The target is a YCII-related domain-containing protein from an Actinomycetes bacterium: MRDAKTVALVLRGHAWRDELTMREQAEIGGHLGLMVRLSREGVIEAAGPFSLPDERLEGDALGFILFADADLETATQALEDDPARAAGTVAYKVLPWYR

The starting binder is a nanobody of 125 residues: QVQLVESGGGVVQTGDSLMLSCTVSGHVSIGNLLGWFRQTPRKQREFVAAILVFGDETIYGNSVKGRFTVSRDNAKNMVYLRMNSLKPEDTAVYFCAVIRFLFRPIGDESSVDYWGQGTQVTVSS

Predicted starting complex, target first:
Amino acid sequence: MRDAKTVALVLRGHAWRDELTMREQAEIGGHLGLMVRLSREGVIEAAGPFSLPDERLEGDALGFILFADADLETATQALEDDPARAAGTVAYKVLPWYR
Amino acid sequence: QVQLVESGGGVVQTGDSLMLSCTVSGHVSIGNLLGWFRQTPRKQREFVAAILVFGDETIYGNSVKGRFTVSRDNAKNMVYLRMNSLKPEDTAVYFCAVIRFLFRPIGDESSVDYWGQGTQVTVSS
Repeated sequence: MRDAKTVALVLRGHAWRDELTMREQAEIGGHLGLMVRLSREGVIEAAGPFSLPDERLEGDALGFILFADADLETATQALEDDPARAAGTVAYKVLPWYR
Repeated sequence: QVQLVESGGGVVQTGDSLMLSCTVSGHVSIGNLLGWFRQTPRKQREFVAAILVFGDETIYGNSVKGRFTVSRDNAKNMVYLRMNSLKPEDTAVYFCAVIRFLFRPIGDESSVDYWGQGTQVTVSS
């Protein structure tokens, strides 16, 4: 059986406004700040968008996050502070990823 | 489609301060950071500092933490590097860069989408 890493899909949340660019979404700056902080702290190895760097999302998923060593529970706790999650702008789906 | 032009390099003495500027032209994604790398002869480019394009979060390389400050002026489309307490080992060509999140650490130069042309900083003993 292969080892698993923890990933999170970043999905549009219930408050995501399809008519607005990513820059205009509520608390998206706070979301991006959390990603930078988690990267600086070594909690995540990588994060990136699924779309080209444009102003609007054209699907259900914003991107993904690859965690360095966290299990599913620890990864979920690390994402709890995301102000964009609290605002409903984004949602997370935390999953095992087999390498 | 993005142009980066550095300025403010020069020759200074140990202990001096210097501020580098970078004018950013073109469209930069909210998922980018703006930042600085530096290169000495015979070494790979070293990450110095970066600031989130859309936000205030900053990251510093270990060798400059506490001495250098990265900042932005949104109205002028500028990013700055204030370098305090300069040492001879800070001598390098400093590059402005547009950095994105990928499957790579933020400080890896392969994460850079666009480079400036560089400005020389020389710190004399």

The site has a helical face, including target residues M22, R23, L32, M35, V36 and R40, a strand region including A46, A47 and P49, and a loop carrying S51 and E55. In the binder's CDR1 loop, H27 rests against target E55, and I30 against M22, R23 and L32. CDR2 covers the helical face with L52, F54, E57 and I59, while F101 of CDR3 spans helix and strand. Numbering is sequential along each chain and follows no antibody scheme. All structures and binding changes here come from a model's predictions, and none is measured. Each variant is made from the running best, initially the starting binder.

Under V28→G and S29→T, binding to the target is predicted to be worse. These CDR1 residues only graze the target beforehand, V28 at R23 and S29 at P53, yet the variant cannot be placed reliably. Such light contacts do not explain the loss, though glycine may loosen the loop.

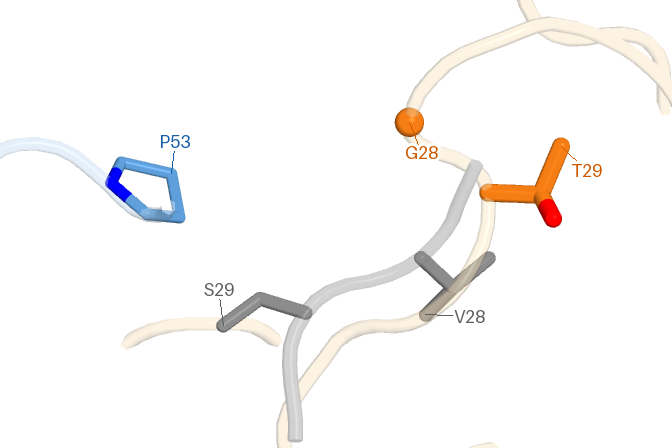
V28→G and S29→T are overlaid on the earlier pose near target P53, with old side chains gray, new ones orange and target residues blue. Only one of the repeated predictions is pictured each time, with dashes for its possible hydrogen bonds; some don't hold up in repeat predictions, and the text doesn't count them.

The binder is changed by L33→V and F103→R, and the predicted result is impaired binding. Binder L33 originally leans on target V36, and F103 brushes A46. The variant has no dependable pose. Valine may fall short of V36, or arginine may sit poorly beside the strand's alanines.

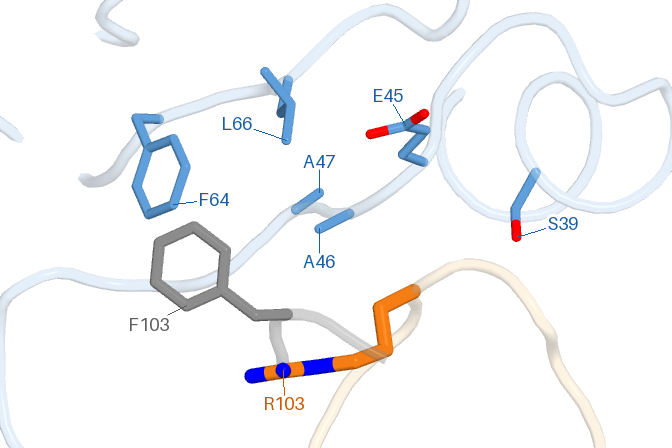
F103→R is overlaid on the earlier pose among target S39, E45, A46, A47, F64 and L66.

If L52→F and L102→D are made, the binder is expected to bind worse. Binder L52 sits against target L32 and V36, while L102 lightly meets A46 and A47. The new contacts are uncertain, but a ring could crowd the helix, and aspartate brings charge to a nonpolar spot.

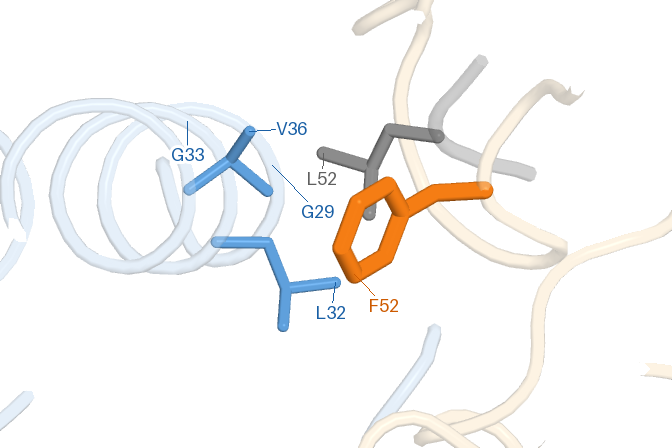
L52→F is shown with target G29, L32, G33 and V36.

Two changes are made to the binder, L52→V and I59→L, and the computed outcome is a decline. Both original side chains touch target V36, with I59 also reaching R40. The replacements stay hydrophobic, yet no clear binding arrangement emerges, which suggests that shape matters at one or both positions.

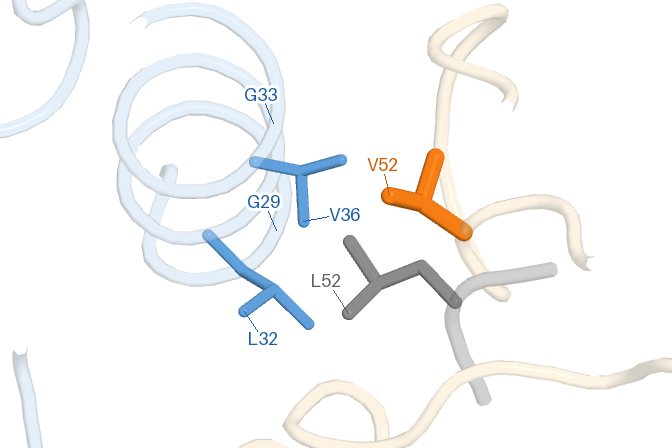
L52→V is shown beside target G29, L32, G33 and V36.

With L52→S and F101→Y applied, modelled binding is reduced. Binder F101 lies against target M35, V36 and A47, next to the patch that L52 covers. Each substitution brings a hydroxyl to this nonpolar surface, and either could explain why the variant finds no convincing pose.

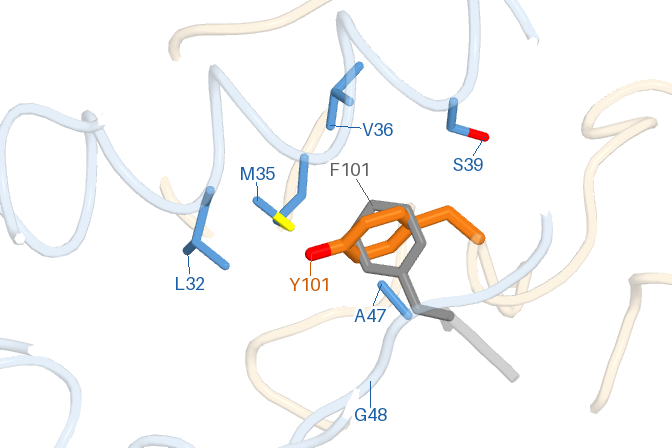
F101→Y is shown with target L32, M35, V36, S39, A47 and G48.

The binder with L52→A is predicted to underperform the running best. This substitution isolates position 52, and trimming it is enough to leave the pose in doubt. A methyl group presumably cannot cover target L32 and V36 as leucine does.

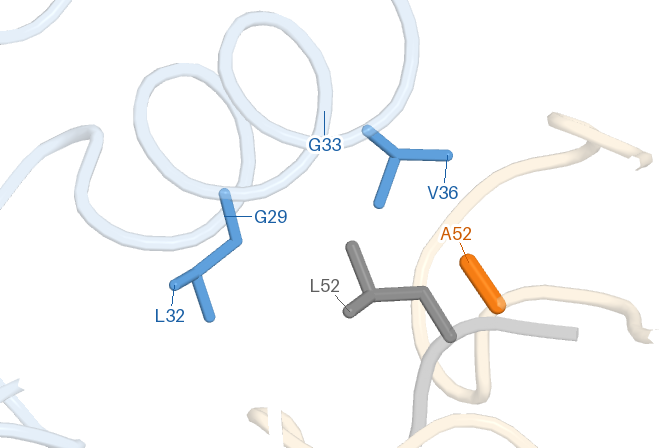
L52→A is shown facing target G29, L32, G33 and V36.

Under L52→N and F101→Y, predicted binding is worse. Asparagine is close to leucine in size, but its amide is a poor partner for target L32 and V36. With no trustworthy pose, and tyrosine again accompanied by a change at 52, the effect of Y101 itself stays unknown.

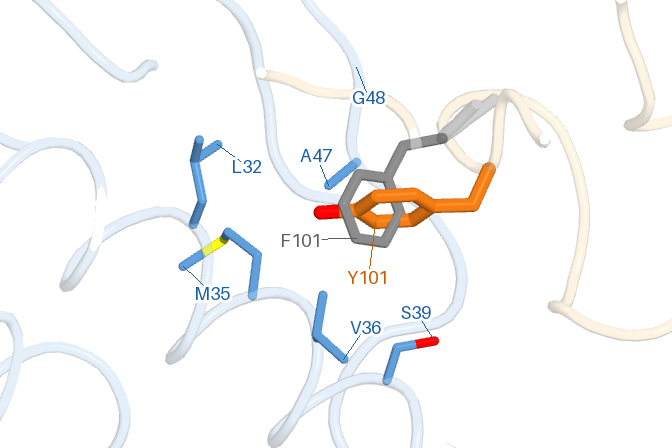
F101→Y is overlaid on the earlier pose near target L32, M35, V36, S39 and A47.

The binder is changed by L52→S and F101→W, and what follows in the model is weaker binding. Both old residues touch target V36, and the new contacts are unresolved. The larger ring at 101 evidently fails to make up for the missing leucine, though it may not be harmful itself.

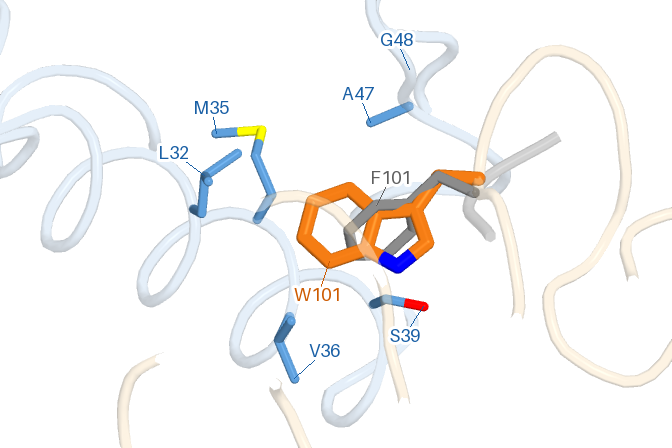
F101→W is shown with target L32, M35, V36, S39, A47 and G48.

If F54→N and E57→S are made, binding is expected to weaken. Binder F54 covers target R23, I28, G29 and L32, while E57 touches V36 and forms a salt bridge with R40. The smaller, neutral replacements probably give up both packing and charge pairing, and no reliable pose remains. The starting binder is still the running best.

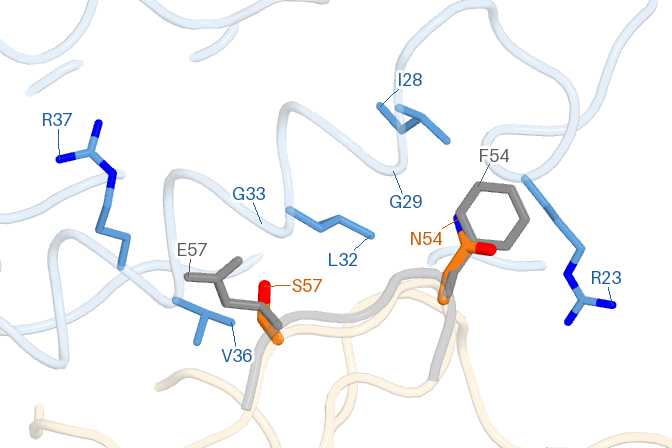
F54→N and E57→S are shown along target R23, I28, G29, L32, G33, V36 and R37.

Two changes are made, I30→F and F54→L, and the predicted outcome is an improvement. Binder F30 keeps isoleucine's contacts with target M22, R23 and L32 and extends to E55. L54 stays on R23, G29 and L32 but lets go of I28. The longer reach at 30 is a plausible cause, although neither substitution is tested alone. Both are carried forward.

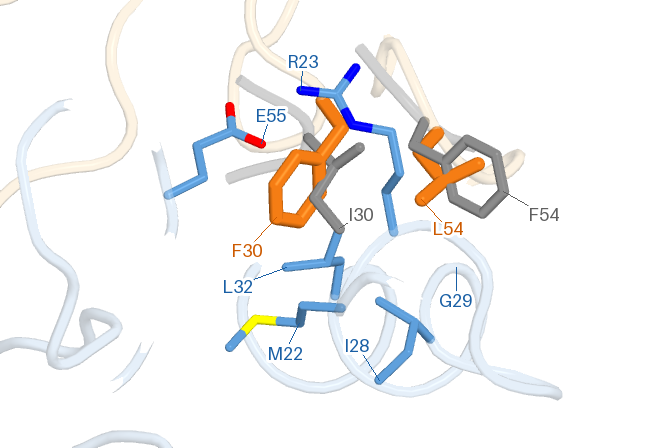
I30→F and F54→L are shown with target M22, R23, I28, G29, L32 and E55.

With L54→Q and G55→Y applied, computed binding is greatly reduced. Binder L54 lies on the helical face and G55 skims target G29, whereas the variant cannot be placed with confidence. Glutamine may weaken the hydrophobic contact, and tyrosine may not fit the space or backbone shape that glycine allows.

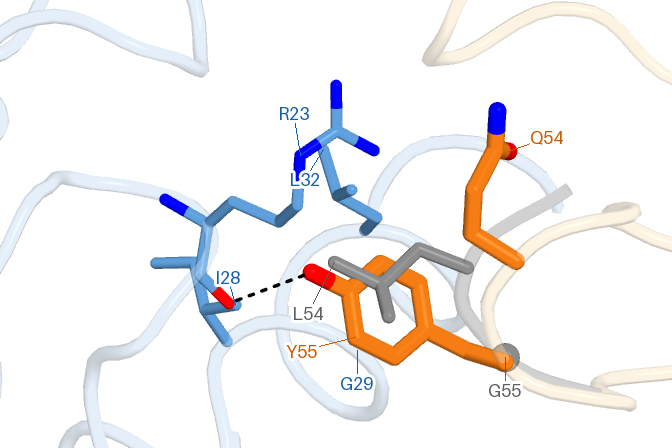
L54→Q and G55→Y are shown near target R23, I28, G29 and L32.

The binder with L33→Y and L102→N falls far below the running best in predicted binding. Binder L33 by now only grazes target V36, as L102 does A46 and A47, so there is little contact to lose. The new pose is uncertain, but the bulky tyrosine might disturb the neighbouring binder loops.

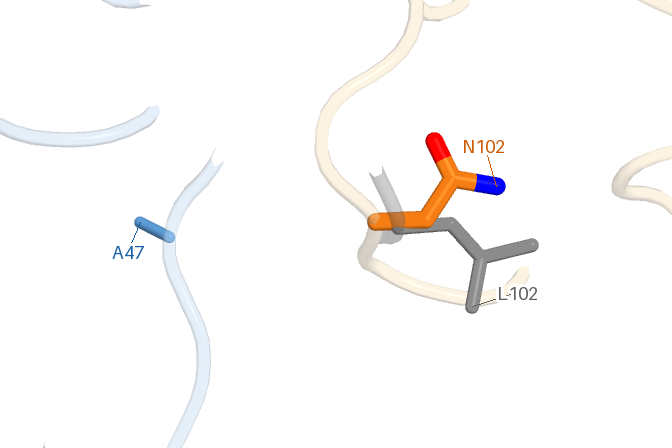
L102→N is overlaid on the earlier pose beside target A47.

Under L102→G, binding is predicted to be better. Leucine makes only glancing contact with target A46 and A47, and glycine makes similarly faint contact with these and E45. Elsewhere, binder L54 loses target G29. The contacts do not account for the gain, but removing the side chain may let the CDR3 backbone settle against the strand. G102 joins the running best.

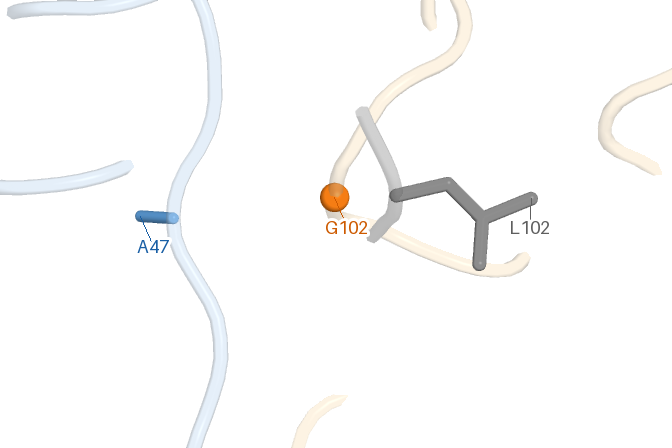
L102→G is shown beside target A47.

The binder is changed by S29→F and G107→E, and the modelled result is enhanced binding. Where serine just brushes target R23 and E55, F29 rests on P49 and E55, and proline is a good partner for an aromatic ring. Binder position 107, previously without a lasting contact, now lies against target R40 and forms a salt bridge with it. Either addition may supply the gain, and both are kept.

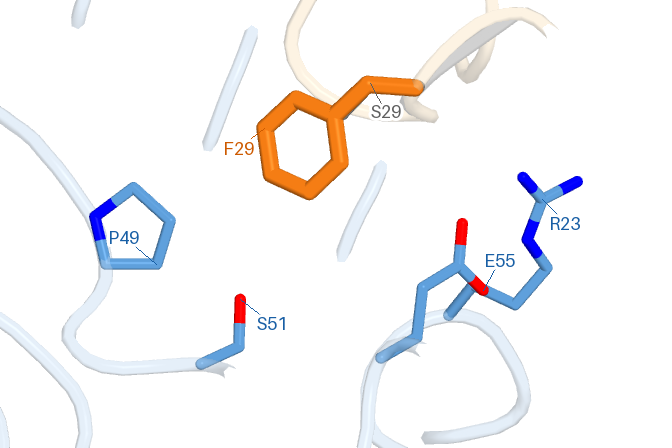
S29→F is shown with target R23, P49, S51 and E55.

If F29→Y and L52→V are made, the binder is expected to bind worse. Y29 leaves target P49 and E55 for P53. V52 loses leucine's hold on L32 and only skims G33 and V36, consistent with a side chain that is too short. Binder L33, L54 and F101 gain contact with target V36, G29 and A47 respectively, while E57 loses V36, and this rearrangement does not compensate.

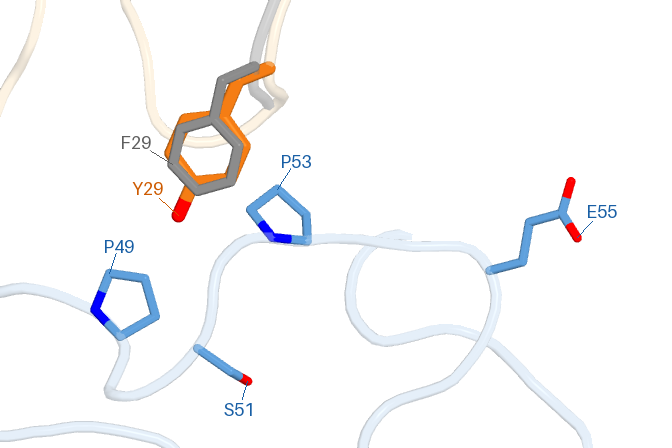
F29→Y is shown with target P49, S51, P53 and E55.

Two changes are made, F30→Y and D113→A, and computed binding improves. Y30 keeps target M22, R23 and E55, trades L32 for P49, and adds a hydrogen bond to S51 and a backbone hydrogen bond with E55. Nearby, binder H27 gains a hydrogen bond to E55, and F29 reaches S51. Position 113 has no steady contact before or after, so tyrosine is the likelier cause, although an indirect effect of removing the charge is possible. Both are carried forward.

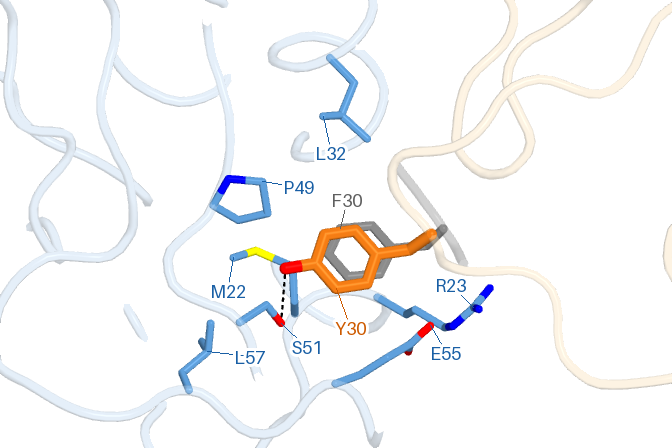
F30→Y is shown among target M22, R23, L32, P49, S51, E55 and L57.

With Y30→W and G102→K applied, predicted binding is reduced. Tryptophan retains tyrosine's packing and regains target L32, but loses the hydrogen bonds with S51 and E55. In the running best, binder G102 now shares a backbone-to-backbone hydrogen bond with target A47, whereas K102 merely grazes the strand. Although binder F101 gains contact with A47, the extra packing apparently cannot replace the lost bonds.

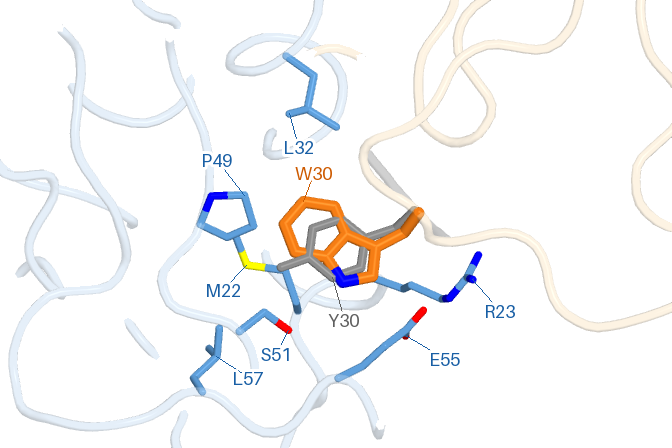
Y30→W is shown among target M22, R23, L32, P49, S51, E55 and L57.

The binder with L54→H underperforms the running best in the model. Histidine keeps leucine's contacts with target R23, I28 and L32, and adds a hydrogen bond to the R23 backbone. However, binder F29 loses target S51, and Y30 loses P49. The new bond may be outweighed by this shift in CDR1, or by the cost of partly burying a polar ring.

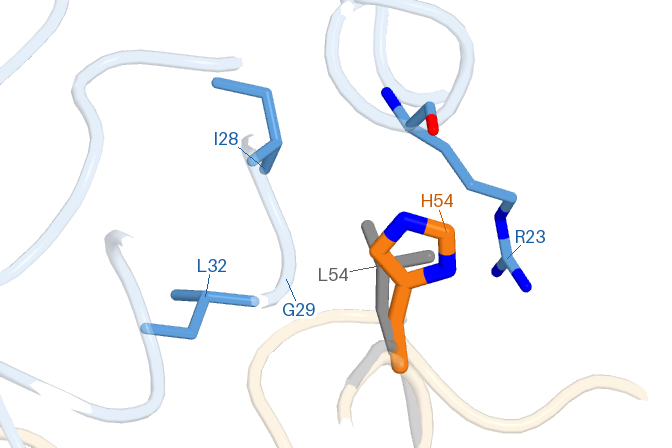
L54→H is shown with target R23, I28, G29 and L32.

Under Y30→M and I59→D, binding is predicted to be worse. Methionine still meets target M22, R23 and E55 but gives up P49 and tyrosine's hydrogen bonds. Binder H27 also loses its bond to E55, and F29 its contact with S51. Unlike isoleucine, D59 misses target V36 and hardly reaches R40. That arginine exchanges its salt bridge with binder E107 for one with E57 and bonds to the T58 backbone. Both regions change, so the loss cannot be assigned to either substitution.

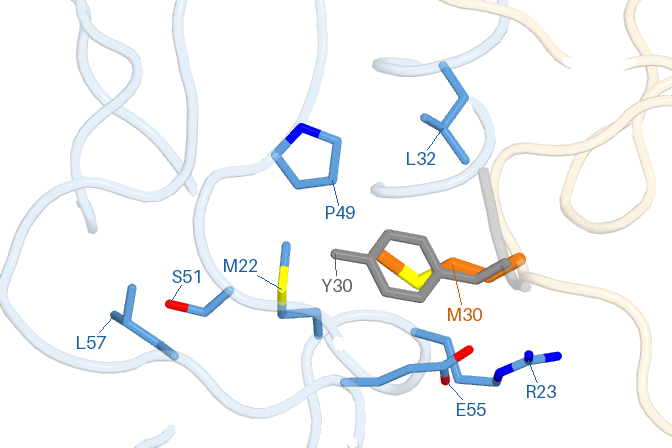
Y30→M is shown among target M22, R23, L32, P49, S51, E55 and L57.

The best design overall carries S29→F, I30→Y, F54→L, L102→G, G107→E and D113→A. It has a confidently modelled interface and is predicted to bind far better than the starting binder.

Its sequence is: QVQLVESGGGVVQTGDSLMLSCTVSGHVFYGNLLGWFRQTPRKQREFVAAILVLGDETIYGNSVKGRFTVSRDNAKNMVYLRMNSLKPEDTAVYFCAVIRFGFRPIEDESSVAYWGQGTQVTVSS

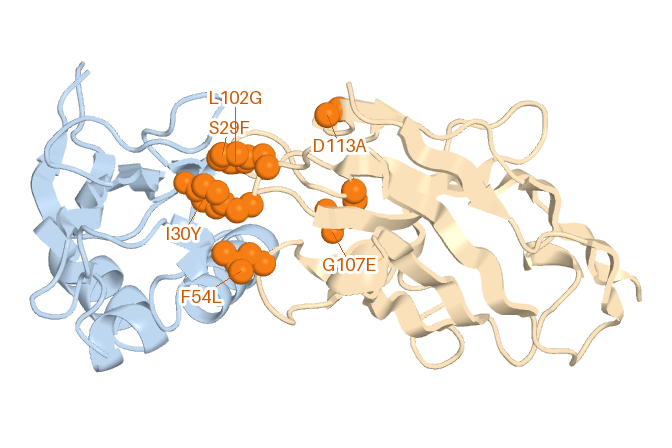
The whole final complex is shown with the target pale blue, the binder pale orange and side chains that differ from the start as orange spheres.

On the target's helical face, the predictions favor well-fitted hydrophobic side chains: binder L52 against L32 and V36, L54 against R23, I28 and L32, I59 against V36 and R40, and F101 against M35, V36 and S39. Every variant that replaces L52 fares worse, though only alanine is tested alone. Acidic residues suit the arginines along this helix, with binder E57 finally pairing with target R37, and E107 with R40.

Around target P49, S51 and E55, they favor an aromatic CDR1, with phenylalanine at 29, tyrosine at 30 to combine packing with hydrogen bonds, and H27 bonding to E55. At the strand they favor glycine at binder position 102, whose backbone pairs with target A47 while the adjacent F103 rests on A46.

The predictions argue against shortening L52, placing polar residues at 52, 54 or 59, giving up the hydrogen bonds of Y30, or restoring a large side chain at 102. These cautions are firmest at 52, 54 and 102, where single substitutions support them, and elsewhere they are inferred from paired changes.